Designing an antibody Fv against a DUF2116 family Zn-ribbon protein

The binder covers a surface of strands and adjoining loops, with a mix of charged, aromatic and aliphatic side chains, on the DUF2116 family Zn-ribbon domain-containing protein of Panacibacter ginsenosidivorans. All structures and binding outcomes here are computed predictions, not laboratory measurements.

Target sequence: MLENNKPHSCWNCGKTLAGRSDKKYCDDNCRNEYFNRQKETERKEIRAIDLALKRNRRILKALFKEEKDTYVKEKVLQEKGFVFNYHTHHTITKAKQDEYLFCYDYGYRKTDEGVYRIIKAFA

Starting antibody Fv: VH: QVQLVQSGAEVKKPGASVKVSCKASGYTFTYETSSWVRQAPGQGIEWMGWIVEEVEATNYAQKVQGRVTMTTDRSTSTAYMDLRSLRSDDTAVYYCARRHEGRGGEDTDSDYMYVWGQGTTVTVSS VL: DVVMTQSPLSLPVTLGQPASISCRSSQSLVGRNGRSSLNWFQQRPGQSPRRLIYKASIRDSGVPDRFSGSGSGTDFTLKISRVEAEDVGFYYCMQSKYLTKTFGGGTKVEIK

In silico complex, binder last:
């Protein structure tokens, strides 16, 4: 494998490591820093998705009208920064087989005319 | 029950315009797509376009693009199709059709062309 | 525009026998939910068109069970299991997937 004389570096700080070829870190501080950065990267990726979903919900909620049917052109959603790929779940209506995509409690569906219908989840 | 009643037959000369009306009677919902098709004598059905009243979106067939305008009047529940610069090959029966959706994601018919008018014959001759 | 091709153009049938009408689309009609946006219309003599089938296979309200639609993607079929006298007329397929809608050329069903 690599049990011989090849130089190797600390995964955290990049300094040349002495000793066994399977050593990955200078010390416990470098090891802890490395894992803390990995954990932070994971949190960042999850947060980006969460923020996109929350932004989508905010856009749908702001456009939704309680007293009348809510329909908007695709361009309106695009201009507000709606991210069409991000939704939490979907439903399919039984008789008509219409698919609604949801960002939490607000849903959207593209009609055959390319207009989006916005609904609120039923209690 | 919704019924669509279209305006009466018209005889026009080439170069004129025609405006066909399509009035809905009965209870209707606010989301409506008014679609127009035509059928020349002995021919099949040709789609002309649609208009979505609530958002004022239109789409017209390429063959009539630039000569057709579709409008609606919410106060009278009437859709209009205005075809300009008429030619003899515009002679046809013109049909309107309407589709609606229920409120709040109700399981209603969301497909195209649900209720049809009786047709309006437009004859273009010298 | 999407070209819709129907066959046959004329379909004489014997009362009580099955009838089958084909419709082919120049482009796929499959939507994001896996359904195909293909519609079938009936036009009886002297009447306005009437929708029979939408989403390729779903019968509209009040349409008799003898009418059935099948197919997906580009190839579709309307079947009448037992033709009755009232089924005489023209049948059209229409795609509604794209913003510009297009009809097939029609199939005349008549009794031999």
């Amino acid at each position: 494998m690599l049990e011989n004389n090849k130089p190797h570096s600390c995964w955290n700080c990049g300094k040349t490591l002495a000793g066994r070829s399977d050593k990955k870190y200078c010390d416990d501080n470098c090891r802890n820093e490395y894992f803390n950065r990995q954990k932070e990267t994971e949190r960042k990726e999850i947060r980006a998705i969460d923020l996109a979903l929350k932004r989508n919900r905010r856009i749908l909620k702001a456009l939704f009208k309680e007293e009348k049917d809510t329909y908007v052109k695709e361009k309106v959603l695009q201009e507000k920064g709606f991210v069409f790929n991000y939704h939490t779940h979907h439903t399919i209506t039984k008789a008509k087989q219409d698919e609604y995509l949801f960002c939490y409690d607000y849903g959207y569906r593209k009609t055959d005319e390319g207009v989006y219908r916005i609904i609120k989840a039923f209690a | 029950q919704v019924q669509l009643v279209q305006s009466g037959a018209e005889v026009k000369k080439p170069g004129a315009s025609v405006k066909v009306s399509c009035k809905a009677s009965g209870y209707t919902f606010t989301y409506e797509t008014s679609s127009w098709v035509r059928q020349a004598p002995g021919q099949g059905i040709e789609w002309m376009g649609w208009i979505v009243e609530e958002v004022e979106a239109t789409n017209y067939a390429q063959k009539v693009q630039g000569r057709v305008t579709m409008t609606t009047d919410r106060s009278t529940s009437t859709a209009y199709m205005d075809l300009r610069s008429l030619r003899s090959d515009d002679t046809a029966v013109y049909y309107c059709a309407r589709r609606h959706e229920g409120r709040g994601g109700e399981d209603t018919d969301s497909d195209y062309m649900y209720v049809w008018g009786q047709g309006t014959t437009v004859t273009v001759s010298s | 525009d999407v070209v819709m091709t129907q066959s046959p153009l004329s379909l004489p049938v014997t009362l009580g026998q099955p009838a089958s009408i084909s419709c082919r689309s120049s482009q796929s009609l499959v939507g994001r939910n896996g359904r195909s946006s293909l519609n079938w219309f009936q036009q009886r003599p002297g009447q306005s068109p009437r929708r029979l089938i939408y989403k390729a296979s779903i019968r509209d309200s009040g349409v008799p069970d003898r009418f059935s639609g099948s197919g997906s993607g580009t190839d579709f079929t309307l079947k009448i299991s037992r033709v009755e006298a009232e089924d005489v007329g023209f049948y059209y397929c229409m795609q509604s997937k794209y913003l510009t809608k297009t009809f097939g050329g029609g199939t005349k069903v008549e009794i031999k």

Numbering runs sequentially along each chain and follows no antibody scheme. Binder residues are marked heavy-chain or light-chain, and unmarked residues are the target's. Each variant is made from, and compared with, the incumbent, the best design so far.

Heavy-chain Tyr31 in CDR-H1 rests against Tyr71 and hydrogen-bonds to Thr111 and Glu113. Does Y31D leave affinity intact? No, predicted affinity drops. The variant cannot be placed reliably, but aspartate plausibly gives up ring packing while bringing negative charge near Glu113.

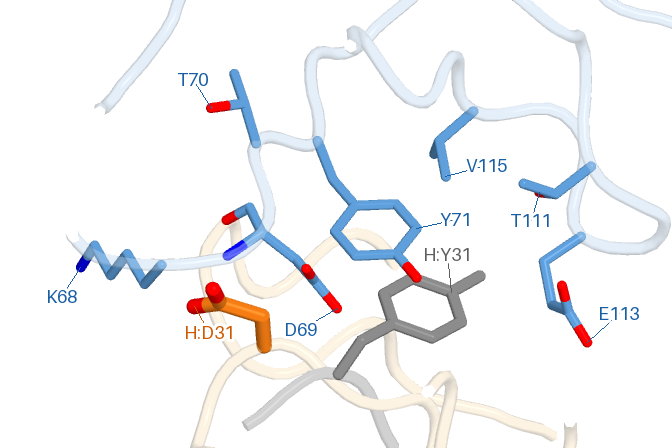
Heavy-chain Y31D, with the old side chain gray, the new one orange, and target residues including Tyr71, Thr111 and Glu113 blue. Only one of the repeated predictions is pictured each time, with dashes for its possible hydrogen bonds; the text counts only contacts that most of the models share.

Does heavy-chain Y31N, which replaces the same tyrosine with a neutral amide, make a weaker binder? Yes, it is predicted to be weaker. Its pose is also uncertain. Since asparagine is uncharged, the missing ring and shorter reach seem to matter beyond any repulsion.

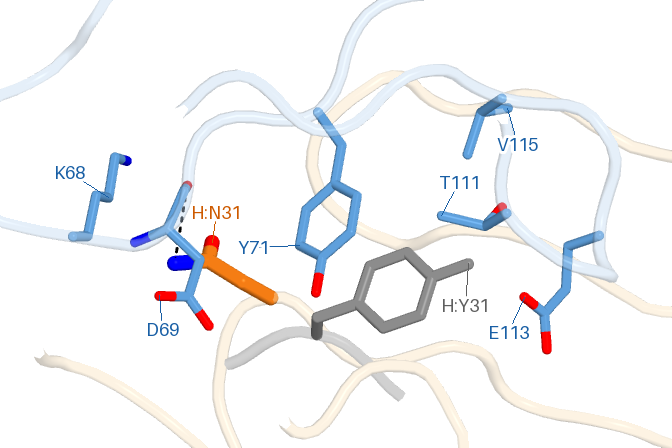
Heavy-chain Y31N beside Tyr71, Thr111 and Glu113.

Heavy-chain Arg103 in CDR-H3 hydrogen-bonds to the Glu67 backbone and lies against Lys68. Should R103G go into affinity maturation? No, it seems to undermine modelled binding. No dependable pose emerges. Glycine removes the side chain and may also loosen the loop.

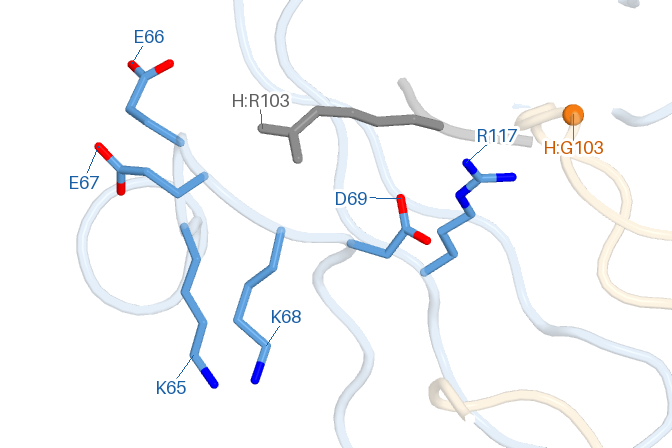
Heavy-chain R103G, laid onto the earlier design's pose, near Glu67 and Lys68.

Heavy-chain Val52 in CDR-H2 sits against Glu113. Is V52S likely to make the binder stickier? No, it is computed to be less sticky. The new contacts are unknown, though a small, polar serine probably fills this space less well.

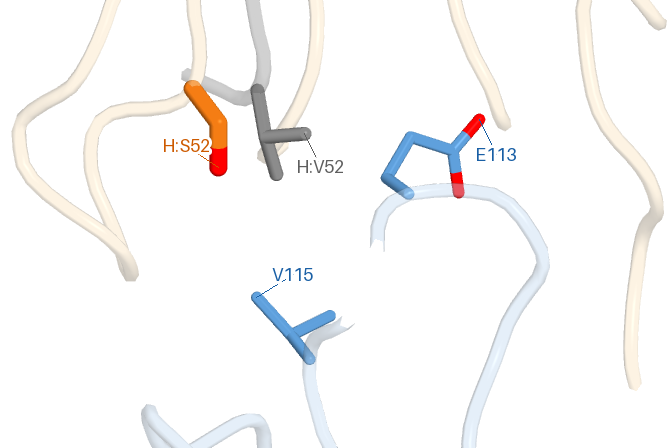
Heavy-chain V52S with Glu113 and Val115.

Heavy-chain Arg99 in CDR-H3 forms a salt bridge with Glu113. Is it true that R99K would impair recognition? No, recognition is predicted to improve, and this variant becomes the incumbent. Lysine keeps the bridge, while light-chain Arg32 gains a hydrogen bond to His87 and a salt bridge with Glu99. The smaller charged group may let the Fv settle differently.

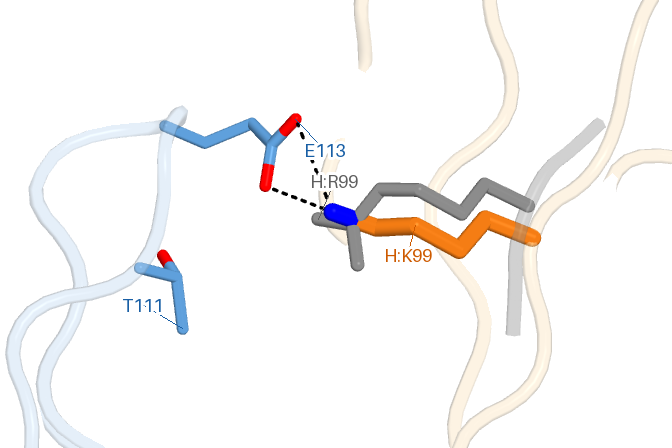
Heavy-chain R99K with Thr111 and Glu113.

Heavy-chain Thr33 leans on Glu113, and heavy-chain Asp111 grazes Lys96. Does a variant with T33H and D111Y outperform the incumbent? No, it underperforms in predicted binding and has no trustworthy pose. Either larger side chain could crowd the interface, but their effects cannot be separated.

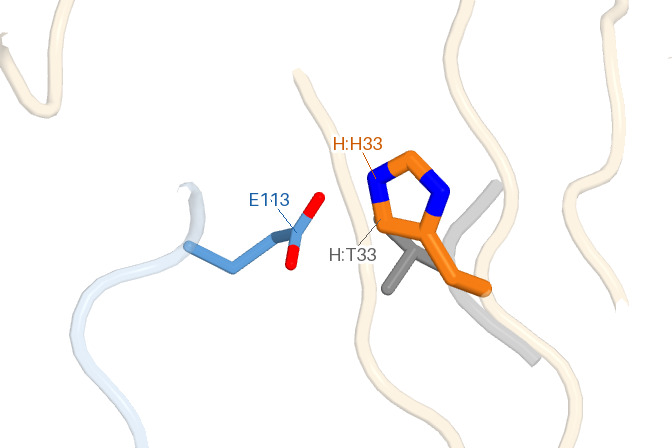
Heavy-chain T33H next to Glu113.

Light-chain Lys55 in CDR-L2 hydrogen-bonds to the backbone of Lys96 and Gln97, lies along Gln97 and forms a salt bridge with Asp98. Does K55N preserve affinity? No, predicted affinity falls sharply. The pose is unresolved, but asparagine lacks the charge to pair with Asp98 and is probably too short to reach the backbone.

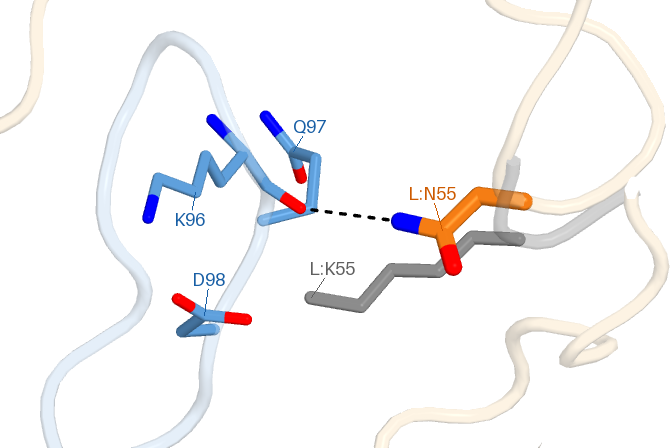
Light-chain K55N with Lys96, Gln97 and Asp98.

Heavy-chain Asp111 in CDR-H3 only brushes Lys96. Does D111A weaken the binder? Yes, modelled binding is weaker. Alanine brushes Lys96 too, but heavy-chain Arg103 loses its bond to the Glu67 backbone, and heavy-chain Asp107 loses its hold on Thr93 and the Lys96 backbone. The aspartate may therefore help shape the loop.

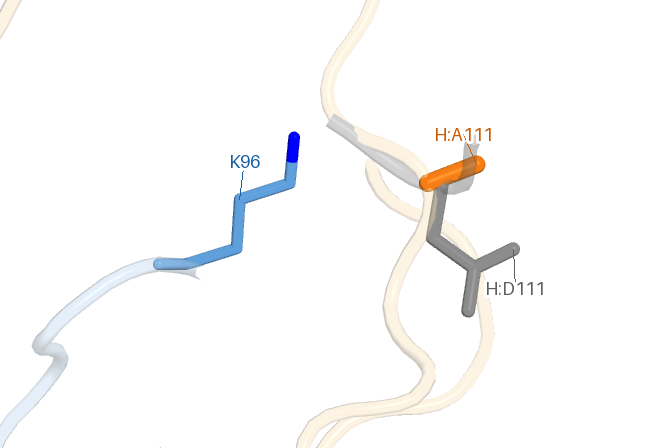
Heavy-chain D111A beside Lys96.

In the incumbent, heavy-chain Tyr31 contacts Lys68, Asp69 and Tyr71, while light-chain Tyr54, a framework residue, meets Lys96. Should heavy-chain Y31E and light-chain Y54V go into affinity maturation? No, together they badly undermine predicted binding, and no reliable pose is found. Losing aromatic packing on both chains is a likely cause, though each substitution's share is unknown.

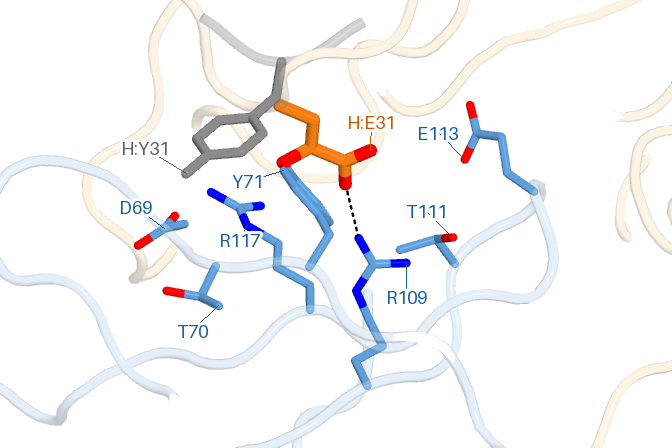
Heavy-chain Y31E with Asp69, Tyr71 and Glu113.

Heavy-chain Gly105 in CDR-H3 lies just within reach of Asp69, Tyr100, Arg117, Ile119 and Phe122. Is G105K likely to make the binder stickier? No, it is expected to be less sticky. Without a firm pose the cause is unclear, but a long, positive side chain may be unwelcome near Arg117.

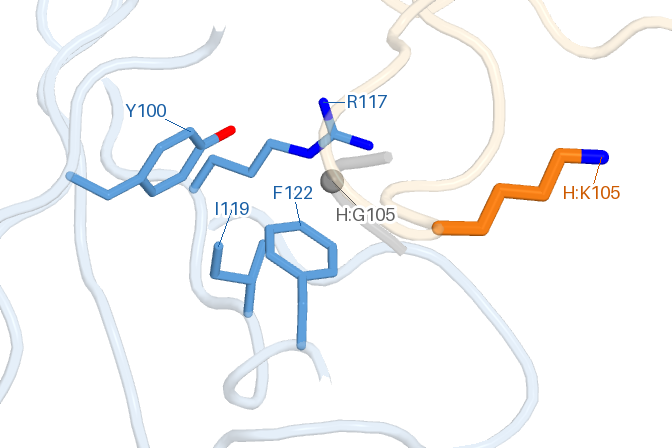
Heavy-chain G105K, laid onto the earlier design's pose, near Tyr100, Arg117, Ile119 and Phe122.

Heavy-chain Glu54 in CDR-H2 forms a salt bridge with Lys65 and touches Tyr71. Would E54Q impair recognition? No, computed recognition improves, and the substitution is carried forward. Glutamine stays against Tyr71 and trades the bridge for hydrogen bonds to the backbone of Asp69 and Tyr71. An amide can donate hydrogen bonds as well as accept them, which probably suits this exposed backbone. Heavy-chain Glu32 also reaches Tyr71, although heavy-chain Glu101 now sits near the like-charged Asp98.

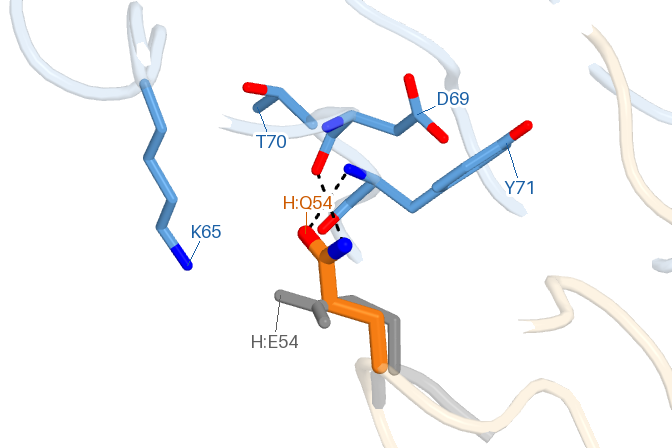
Heavy-chain E54Q with Lys65, Asp69 and Tyr71.

Heavy-chain Arg103 now only skims Arg117, and light-chain Tyr54 still rests on Lys96. Does heavy-chain R103Y with light-chain Y54Q outperform the incumbent? No, the pair is predicted to bind less well. The new tyrosine meets Asp69, but the glutamine hardly reaches Lys96. Heavy-chain Glu101 and light-chain Lys55 make new contacts with Lys96, and light-chain Lys55 loses its bond to the Gln97 backbone. This rearrangement may contribute to the decline.

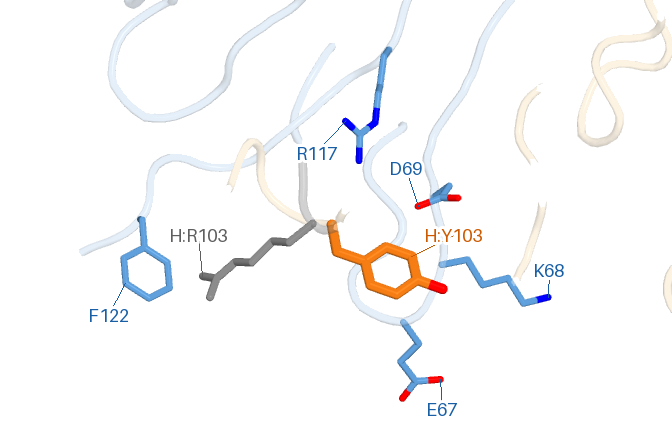
Heavy-chain R103Y with Asp69, Arg117 and Phe122.

Does heavy-chain R103Y alone, replacing that lightly engaged arginine, leave affinity intact? No, predicted affinity drops even with light-chain Tyr54 in place. The new tyrosine hydrogen-bonds to the Glu67 backbone and lies against Glu67 and Lys68, so the contacts do not explain the loss.

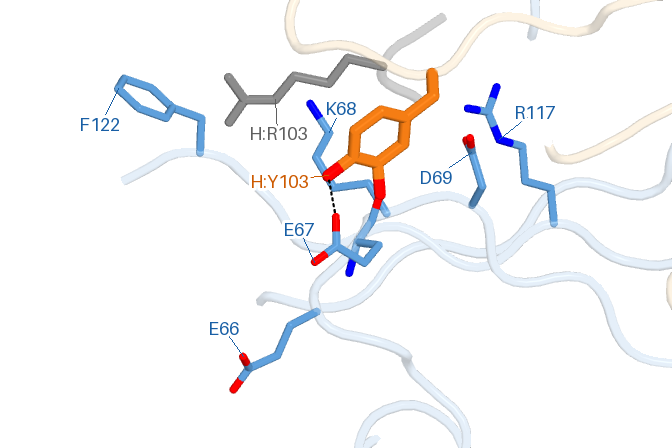
Heavy-chain R103Y with Glu67, Lys68 and Arg117.

Heavy-chain Val55 in CDR-H2 covers Tyr71, Val72 and Lys73, while heavy-chain Gly104 in CDR-H3 scarcely meets Arg117, Ile119 and Phe122. Do V55F and G104Y make a weaker binder? No, a stronger one is predicted, and both join the incumbent. Phenylalanine extends the valine's contacts to Val115, and tyrosine settles against Tyr100, Ile119 and Phe122. Heavy-chain Tyr31 engages Tyr71 and Thr111, although some nearby contacts lapse, including the bond from heavy-chain Gln54 to Asp69. Burying more nonpolar surface probably helps, but neither ring can be credited alone.

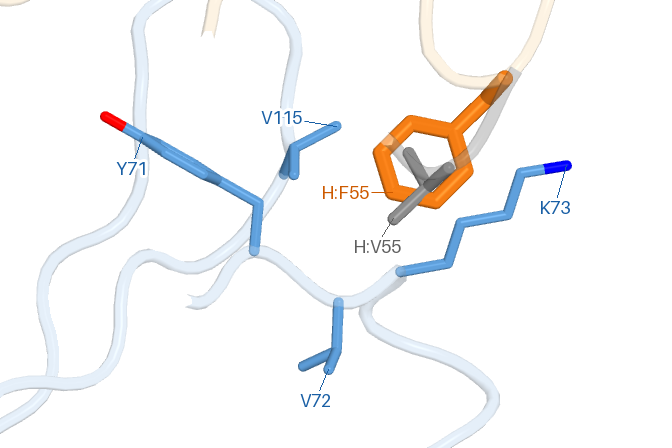
Heavy-chain V55F with Tyr71, Val72, Lys73 and Val115.

Heavy-chain Phe55 spans Tyr71, Val72, Lys73 and Val115, and light-chain Lys55 holds Lys96, Gln97 and Asp98. Do heavy-chain F55A and light-chain K55S belong in affinity maturation? No, they seem to undermine computed binding. Alanine loses Lys73, serine makes no lasting target contact, and heavy-chain Tyr31 slips off Tyr71 and Thr111. The earlier light-chain K55N result suggests that losing the lysine is part of the cost.

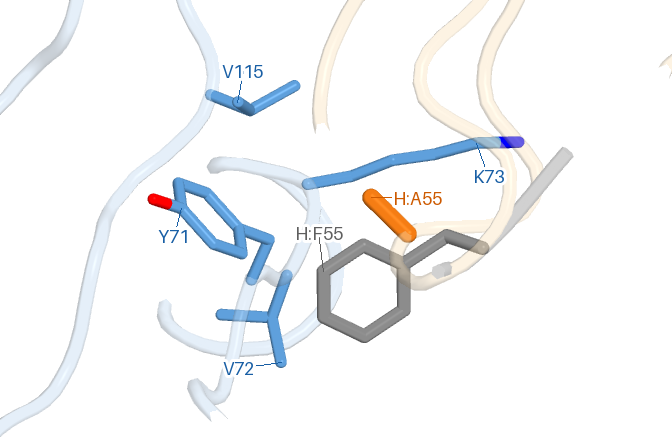
Heavy-chain F55A, with the old binder laid onto the new pose, near Tyr71, Val72, Lys73 and Val115.

Heavy-chain Thr33 touches Glu113, and light-chain Lys101 in CDR-L3 hydrogen-bonds to the Asp112 backbone. Are heavy-chain T33V and light-chain K101R likely to make the binder stickier? Yes, it is predicted to be stickier, and both are kept. Valine, close to threonine in shape, stays against Glu113. Arginine retains the backbone bond, presses against Asp112 and adds a salt bridge with Glu113, while heavy-chain Thr30 picks up Asp69. The bridge is a plausible reason, though neither substitution is tested alone.

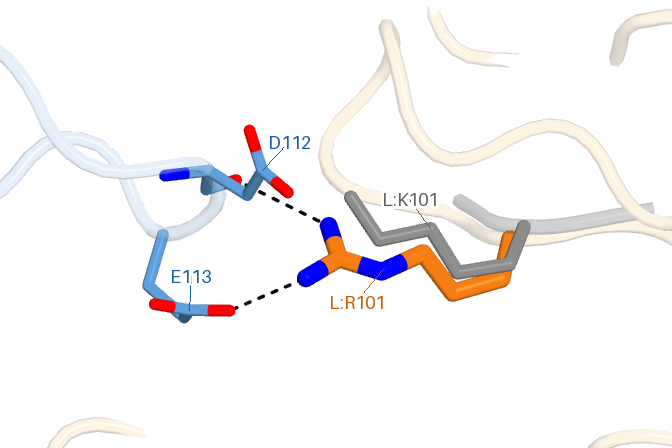
Light-chain K101R with Asp112 and Glu113.

Heavy-chain Gly105 now makes only glancing contact with Phe122. Is it true that G105H would impair recognition? No, predicted recognition stays about the same, and the incumbent is retained. Histidine finds no stable partner, heavy-chain Tyr104 loses Phe122, and heavy-chain Asp111 loses Lys96. Bulk alone therefore seems not to explain the earlier result with lysine here.

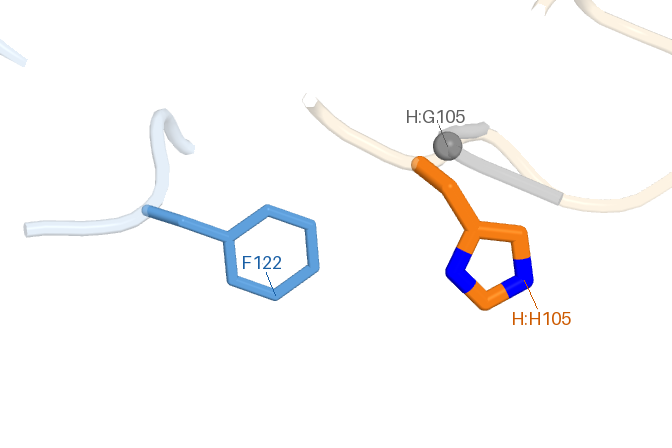
Heavy-chain G105H near Phe122.

The best design overall carries heavy-chain T33V, E54Q, V55F, R99K and G104Y with light-chain K101R. It is predicted to bind far better than the starting Fv, and its interface is modelled with confidence.

Final sequence: VH: QVQLVQSGAEVKKPGASVKVSCKASGYTFTYEVSSWVRQAPGQGIEWMGWIVEQFEATNYAQKVQGRVTMTTDRSTSTAYMDLRSLRSDDTAVYYCARKHEGRYGEDTDSDYMYVWGQGTTVTVSS VL: DVVMTQSPLSLPVTLGQPASISCRSSQSLVGRNGRSSLNWFQQRPGQSPRRLIYKASIRDSGVPDRFSGSGSGTDFTLKISRVEAEDVGFYYCMQSKYLTRTFGGGTKVEIK

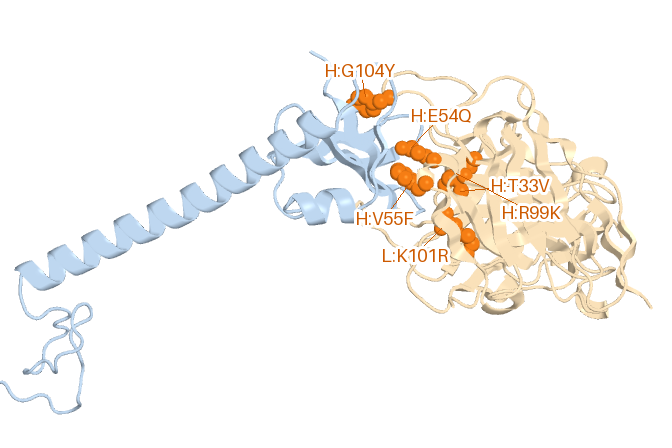
The whole final complex, with the target pale blue, the binder pale orange, and side chains that differ from the start as orange spheres.

The predictions favor aromatic side chains over the target's strands: heavy-chain Tyr31 and heavy-chain Phe55 around Tyr71 and Val115, and heavy-chain Tyr104 against Tyr100, Ile119 and nearby Phe122. A neutral amide at heavy-chain position 54 suits the Tyr71 backbone. Acidic patches call for positive partners, with lysine at heavy-chain position 99 and arginine at light-chain position 101 facing Asp112 and Glu113, and light-chain Lys55 reaching Asp98 and the adjacent backbone. Compact valines at heavy-chain positions 33 and 52 fit beside Glu113. The support for heavy-chain positions 33, 55 and 104 and light-chain position 101 comes only from paired substitutions.

The predictions argue against shortening light-chain Lys55, swapping heavy-chain Tyr31 or heavy-chain Val52 for smaller polar residues, and putting lysine at heavy-chain position 105. They also favor keeping heavy-chain Arg103 and heavy-chain Asp111, whose replacement lowers modelled binding even when they hardly touch the target.